# Antibody Fv substitutions against UPF0235 protein CA12_25250

Target, the bacterial UPF0235 protein CA12_25250: MTAAPAATLTVKVVPGASRSAVVGWLGEALKVRVAAPPERGKANAAVLALLAEALGVPQQAVTLAAGPTSPRKTIRVEGLSNTEVRRRLGG

Starting Fv, with heavy (HC) and light (LC) chains each numbered sequentially: VH: DVQLKQSGSSLVQPSQSLSVTCTVSGFSLTKYGVHWVRQSPGKGLEWLGVIWRSGVEMYNAAFISRLSITKDNSKSQVFFKMNSLQARDTAIYYCARDKSPGYGRKAMAYWGQGTSVTVSS VL: DIQVTQTPSSLSASLGGKVTITCKTSQDVSKYFAWYQHKPGKGPRLLIHYASTLQPGIPSRFSGSGSGRDYSFSISNLEPEDIATYYCLQYEGRWTFGGGTKLEIK

The two are predicted to dock like this:
Amino acid sequence: MTAAPAATLTVKVVPGASRSAVVGWLGEALKVRVAAPPERGKANAAVLALLAEALGVPQQAVTLAAGPTSPRKTIRVEGLSNTEVRRRLGG
Amino acid sequence: DVQLKQSGSSLVQPSQSLSVTCTVSGFSLTKYGVHWVRQSPGKGLEWLGVIWRSGVEMYNAAFISRLSITKDNSKSQVFFKMNSLQARDTAIYYCARDKSPGYGRKAMAYWGQGTSVTVSS
Amino acid sequence: DIQVTQTPSSLSASLGGKVTITCKTSQDVSKYFAWYQHKPGKGPRLLIHYASTLQPGIPSRFSGSGSGRDYSFSISNLEPEDIATYYCLQYEGRWTFGGGTKLEIK
């Protein structure tokens, strides 16, 4: 086991919104809106930036683990446990 | 010298909207998050939401359906709008800045003077 | 979200005395915990953050302690300007205030 905690988080992404926001939980997935178009990785970058901000962690701590072309994405978070991620996002 | 100066209406009819502008100085909205908090006679202090430096918004779940926080970085202004006010929304509304810039969980260190809002019957 | 229970809701104490206010959280908040003083006509004043760290300019007669789900705040050598309502805040999750404690000095 590593000494540092890590978490995974499933998000459901709505791209092309006027503003970026954490919407809320849909079961085990977090719904987010991002002010970025869906193509060329722009929505992915916006999702990672949104989560880093909402979780209060450095940008580099948040990476895409799965779903680069899917509205349902798996996000890896370094430095927080699954429990801590849920707490910070209201889940 | 960090300052948050609030404006907006003080008397609102039931079911109408509240708008409050928080004009900041002594820091940049591109570096700090700004929160909104209210103080009501029955509940004391209650956190409503935040807009971070990047423009990402997060809200208290009880308010997300009727609350909007936006900003204009170039004007140093944060805008609070809440719809469908009722008598229980009578409170003093505050804007407040994060303690420090950068990442991390933060308390709010600098507060506006408050905007007193009464919702008449 | 994380619930916060603050006790007592009010208290009365003598000048020069000491008071203690407690807050309990429904989940571990890992010392992301703060204490505020609130007087009428003013915005809340941050006294303590990260459970025990005193804000610059706050007198050392204010103190905080705790971890996990249990947090305490004390004022020693009470002065007339300490008349206020005091609130705790957890900020590990979404920000949640305690219900407040109204302090009177007799």

All structures and binding effects described here come from computer prediction, not laboratory measurement.

## HC S54D, LC E92S

How does HC S54D with LC E92S affect binding?

Prediction: Very negatively. In the starting design, the first incumbent, HC Ser54 hydrogen-bonds to target Glu53 and LC Glu92 forms a salt bridge with target Arg88. The mutant has no reliable pose. Aspartate may repel Glu53, while serine gives up the charge pairing.

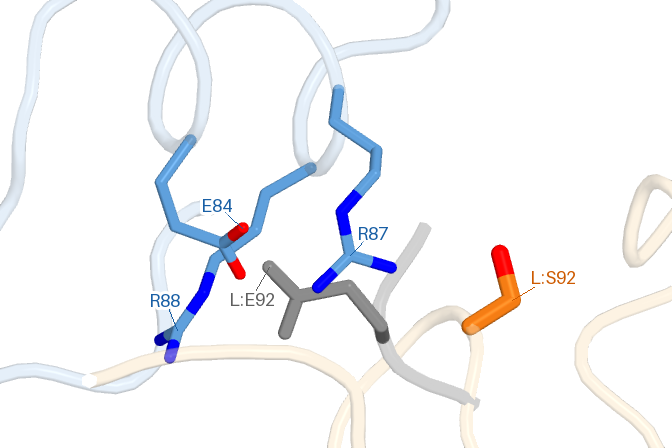
LC E92S near target Glu84, Arg87 and Arg88, with the old side chain gray, the new orange and the target blue. In every panel, a dashed line is a polar contact in that particular model; the discussion ignores those that don't recur across predictions.

## HC M58Y/R105L

Is binding stronger or weaker with HC M58Y/R105L?

Prediction: Much weaker. HC Met58 lies against target Val22 and Leu89, while HC Arg105 hydrogen-bonds to the target's Ala54 backbone. The mutant cannot be placed confidently. Tyrosine may fit less readily than flexible methionine, and leucine's side chain donates no hydrogen bond.

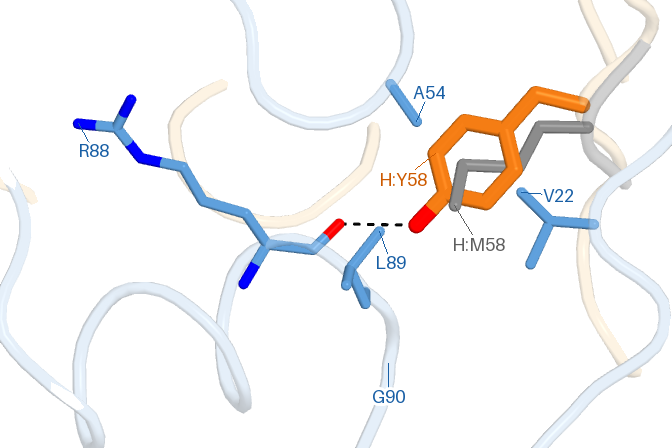
HC M58Y near target Val22, Ala54 and Leu89.

## HC R105D, LC Y32H

True or false: HC R105D with LC Y32H favors binding over the incumbent.

Prediction: False; it strongly disfavors binding. HC Arg105 sits near the like-charged target Arg88, which LC Tyr32 only grazes. Reversing the charge looks attractive, yet no dependable pose emerges. Arginine's reach and backbone hydrogen bond may outweigh the repulsion.

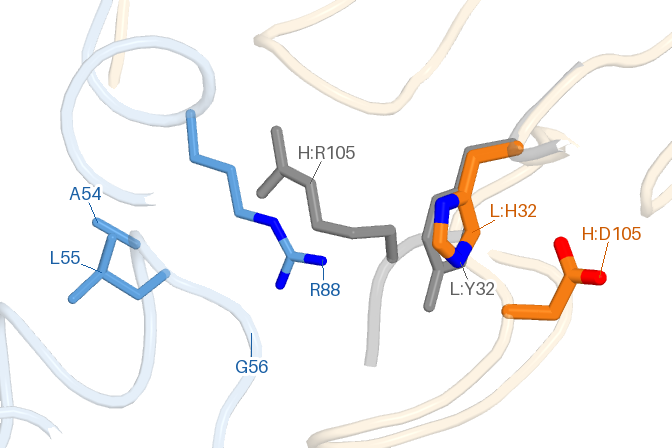
HC R105D and LC Y32H overlaid on the earlier pose, near target Ala54 and Arg88.

## LC S30A/Y32L

Could you tell me whether LC S30A/Y32L tends to improve or spoil binding?

Prediction: It tends to spoil it. LC Ala30 loses serine's faint contact with target Arg87, and LC Leu32, like tyrosine, only brushes target Arg88. Elsewhere, HC Met58 slips off target Leu89 and LC Glu92 stops packing on Arg88, but other contacts form, leaving the cause unclear.

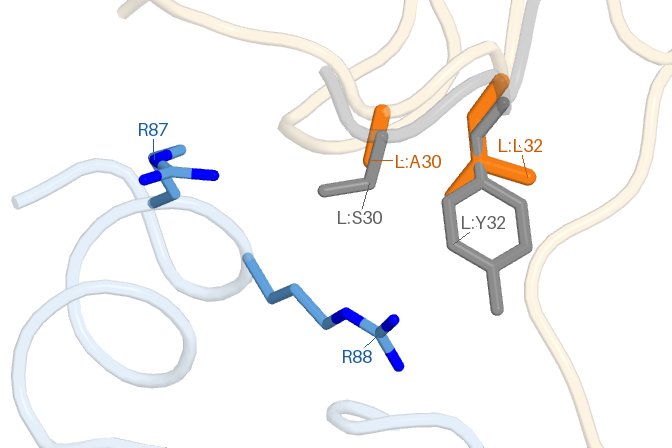
LC S30A/Y32L near target Arg87 and Arg88.

## HC G55S, LC R94Y

Is HC G55S with LC R94Y tolerated without loss of affinity?

Prediction: Yes, and affinity even improves. LC Arg94, in CDR-L3, barely reaches the target, whereas tyrosine rests against target Arg88, Leu89 and Gly90. A neutral ring plausibly suits this arginine-rich patch better than another positive charge. HC position 55 only skims target Ser20 either way. The contacts point to tyrosine, although it is not tested alone. This mutant becomes the incumbent.

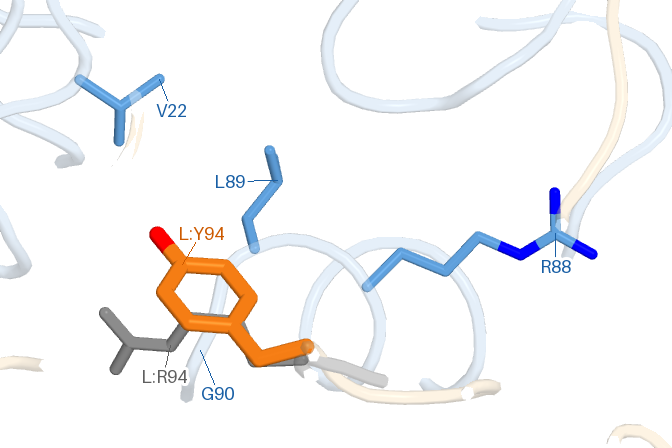
LC R94Y near target Arg88, Leu89 and Gly90.

## HC W52T/K99D

Does HC W52T/K99D give better affinity than the incumbent has?

Prediction: Yes, better affinity. HC Trp52, in CDR-H2, packs against target Glu53; threonine keeps that contact and adds a hydrogen bond. HC position 99 has no stable target contact before or after, so any effect there is probably indirect. HC Arg105 moves its hydrogen bond from the target's Arg88 backbone to that of Leu55. Both substitutions enter the incumbent, their separate contributions unknown.

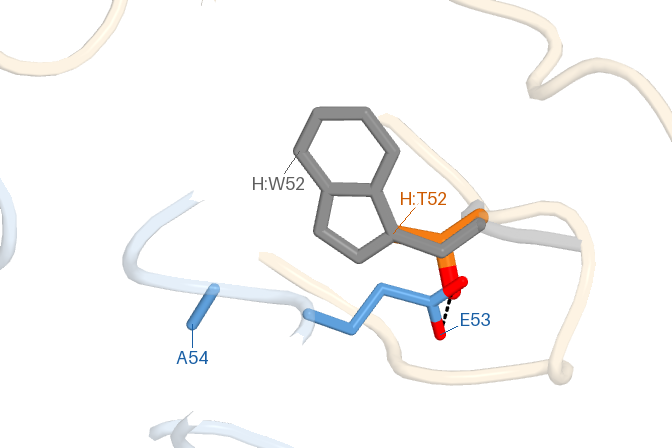
HC W52T near target Glu53 and Ala54.

## HC R105Y, LC E92G

What is the effect of HC R105Y with LC E92G on binding?

Prediction: Strongly negative. LC Glu92 now forms salt bridges with both target Arg87 and Arg88, which glycine cannot do. Tyrosine may also fail to reproduce the bond from HC Arg105 to target Leu55. The mutant's placement is uncertain, and either change could be responsible.

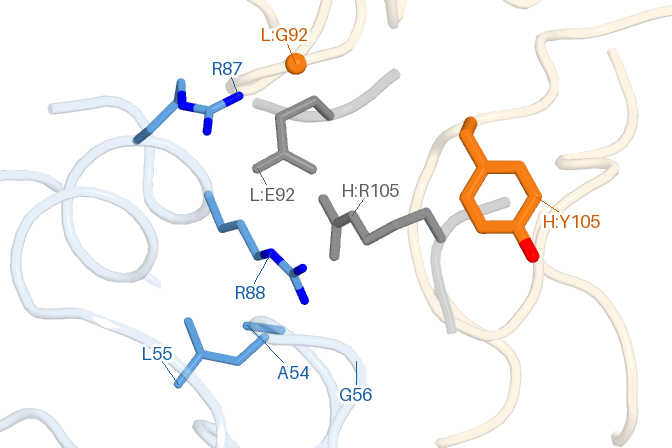
HC R105Y and LC E92G near target Leu55, Arg87 and Arg88.

## HC M58E/R105W

Which word fits binding by HC M58E/R105W: stronger or weaker?

Prediction: Weaker, by far. No convincing pose is found. Glutamate brings charge to where HC Met58 meets the nonpolar target Val22 and Ala54, and rigid tryptophan is probably a poor substitute for the long hydrogen-bond donor HC Arg105.

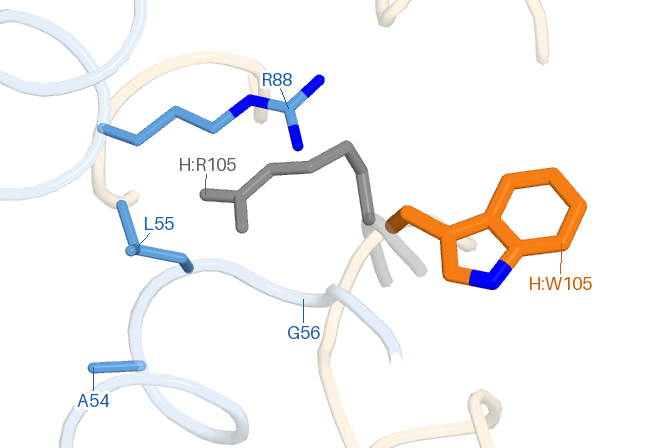
HC R105W overlaid on the earlier pose, near target Leu55 and Arg88.

## HC Y103G, LC G93A

True or false: HC Y103G with LC G93A favors binding over the incumbent.

Prediction: False; it heavily disfavors binding. HC Tyr103, in CDR-H3, covers target Gly56, Val57 and Pro58, and glycine leaves that surface bare, the likeliest cost. LC Ala93 meets target Arg87 and Arg88 more fully than glycine does, but LC Gln27 and Glu92 lose their packing on Arg87.

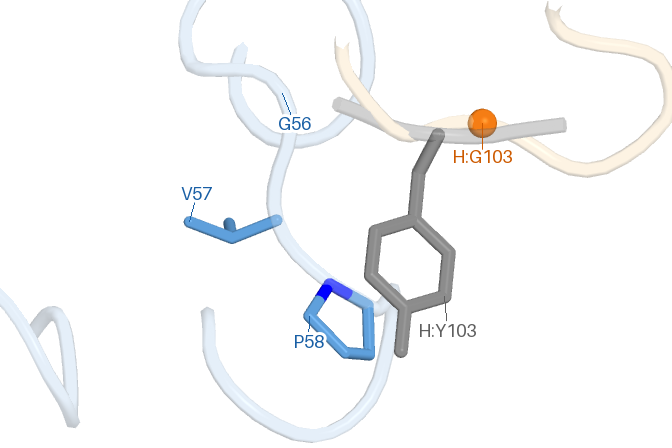
HC Y103G near target Gly56, Val57 and Pro58.

## HC E57D, LC D28E

Would you say HC E57D with LC D28E improves or spoils binding?

Prediction: It spoils it badly. HC Asp57 keeps glutamate's salt bridge to target Arg19 and its backbone bonds to target Ser20 and Val22, but no longer packs along Arg19. LC Glu28 retains the backbone bond to target Arg87. Side-chain length may matter, though these small differences hardly explain so large a drop.

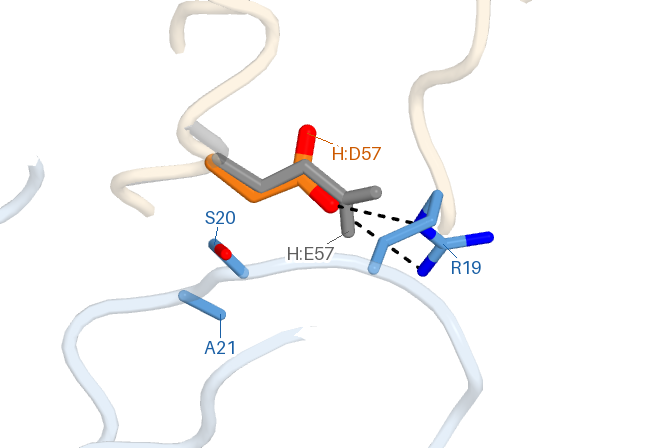
HC E57D near target Arg19, Ser20 and Ala21.

## HC R53H/G104H

Can HC R53H/G104H be made without losing affinity?

Prediction: No, affinity is lost. HC His53 replaces a salt bridge to target Glu53 with a hydrogen bond and packing. HC His104 loses glycine's backbone bond to target Gly56, perhaps because the loop needs glycine's flexibility. The bonds from HC Arg105 to target Leu55 and LC Asp28 to target Arg87 also disappear.

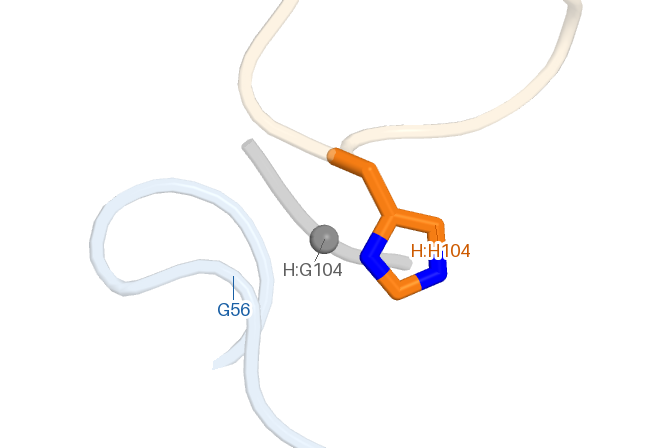
HC G104H near target Gly56.

## HC T52D, LC D28Y

Does HC T52D with LC D28Y beat the incumbent's affinity?

Prediction: No, its affinity is far poorer. The mutant has no trustworthy pose. Aspartate may repel target Glu53, which HC Thr52 hydrogen-bonds to. LC Asp28 bonds to target Arg87 through backbone, but tyrosine removes a potentially helpful negative charge there.

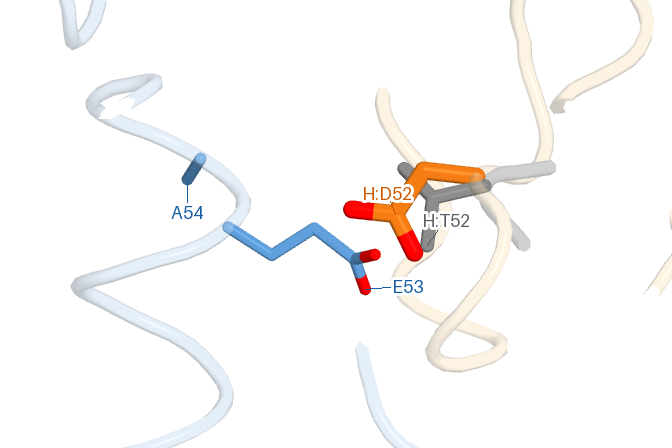
HC T52D overlaid on the earlier pose, near target Glu53 and Ala54.

## HC T52F/S55G

How is binding affected by HC T52F/S55G?

Prediction: It isn't, really. HC Phe52 gives up threonine's hydrogen bond but packs against both target Glu53 and Ala54, apparently an even trade. HC Gly55, like serine, scarcely contacts target Ser20, hinting that this position matters little. The incumbent stays.

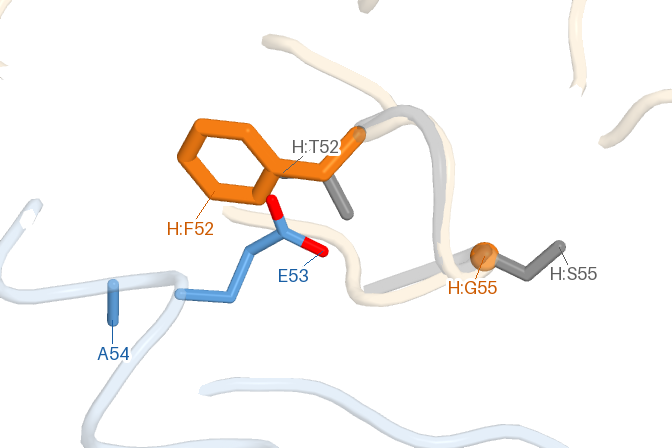
HC T52F/S55G, with target Glu53 and Ala54.

## HC E57K, LC Y32F

Is binding stronger or weaker with HC E57K and LC Y32F?

Prediction: Far weaker. The mutant cannot be positioned reliably. Lysine would turn the salt bridge between HC Glu57 and target Arg19 into repulsion. That seems a likelier cause than removing the hydroxyl from LC Tyr32, which only grazes target Arg88.

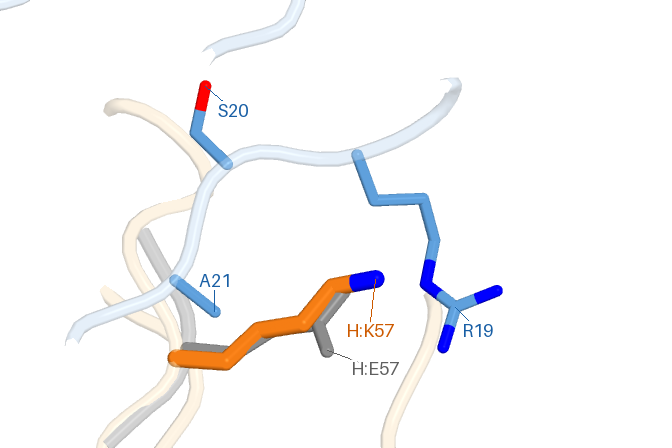
HC E57K overlaid on the earlier pose, near target Arg19, Ser20 and Ala21.

## HC T52F, LC E92F

True or false: HC T52F with LC E92F favors binding over the incumbent.

Prediction: False; it disfavors binding. HC Phe52 again trades a hydrogen bond for packing. LC Phe92 lies against target Glu84 and Arg87 but forfeits both salt bridges. Since T52F does no evident harm alongside S55G, losing the glutamate is the more probable cause.

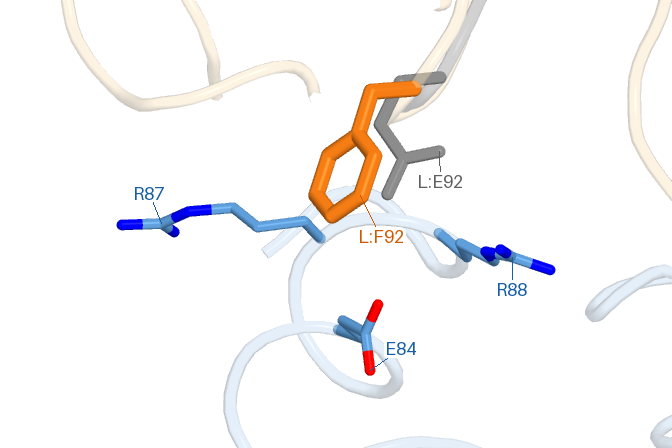
LC E92F near target Glu84, Arg87 and Arg88.

## HC R53T/E57S

Could you tell me whether HC R53T/E57S tends to improve or spoil binding?

Prediction: It tends to spoil it severely. Short, neutral side chains replace two salt-bridge partners: HC Arg53, paired with target Glu53, and HC Glu57, paired with target Arg19. No credible pose remains, suggesting that at least one pairing anchors CDR-H2.

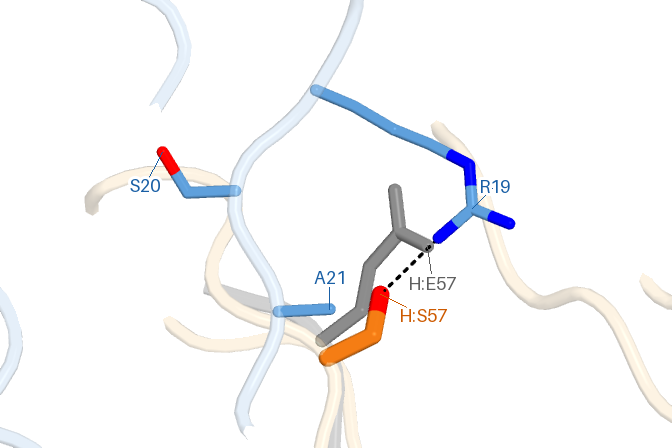
HC E57S near target Arg19, Ser20 and Ala21.

## The final design and what the target wants

The best design carries HC W52T/G55S/K99D and LC R94Y, and is predicted to bind far better than the start, with a confidently modelled interface.

Final sequence: VH: DVQLKQSGSSLVQPSQSLSVTCTVSGFSLTKYGVHWVRQSPGKGLEWLGVITRSSVEMYNAAFISRLSITKDNSKSQVFFKMNSLQARDTAIYYCARDDSPGYGRKAMAYWGQGTSVTVSS VL: DIQVTQTPSSLSASLGGKVTITCKTSQDVSKYFAWYQHKPGKGPRLLIHYASTLQPGIPSRFSGSGSGRDYSFSISNLEPEDIATYYCLQYEGYWTFGGGTKLEIK

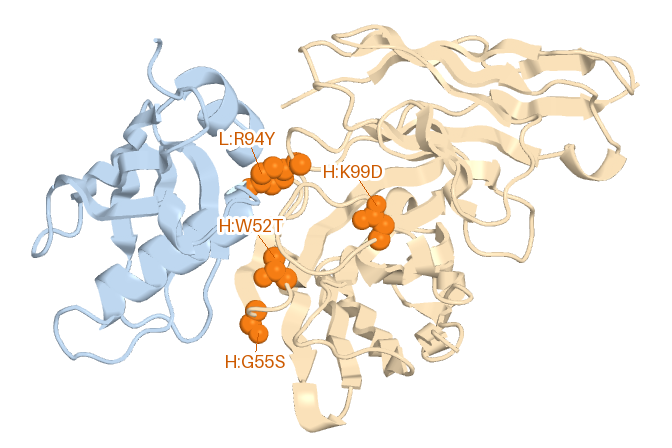
The final complex, with the target pale blue, the binder pale orange and side chains that differ from the start as orange spheres.

Because substitutions come in pairs, preferences at single positions are inferences. The predictions favor complementary charges: HC Arg53 against target Glu53, HC Glu57 against target Arg19, and LC Glu92 against target Arg87 and Arg88. Near Glu53 they favor neutral residues at HC 52 (threonine or phenylalanine) and HC 54 (serine).

For packing, they favor HC Met58 on target Val22 and Ala54, HC Tyr103 over target Gly56 to Pro58, and LC Tyr94 along target Arg88 to Gly90. HC Gly104, HC Arg105 and LC Asp28 supply hydrogen bonds involving backbone and appear worth keeping.

The predictions argue against placing acids beside target Glu53, shortening HC Glu57 or changing its charge, neutralizing LC Glu92, and replacing HC Arg105 merely because it sits near another arginine.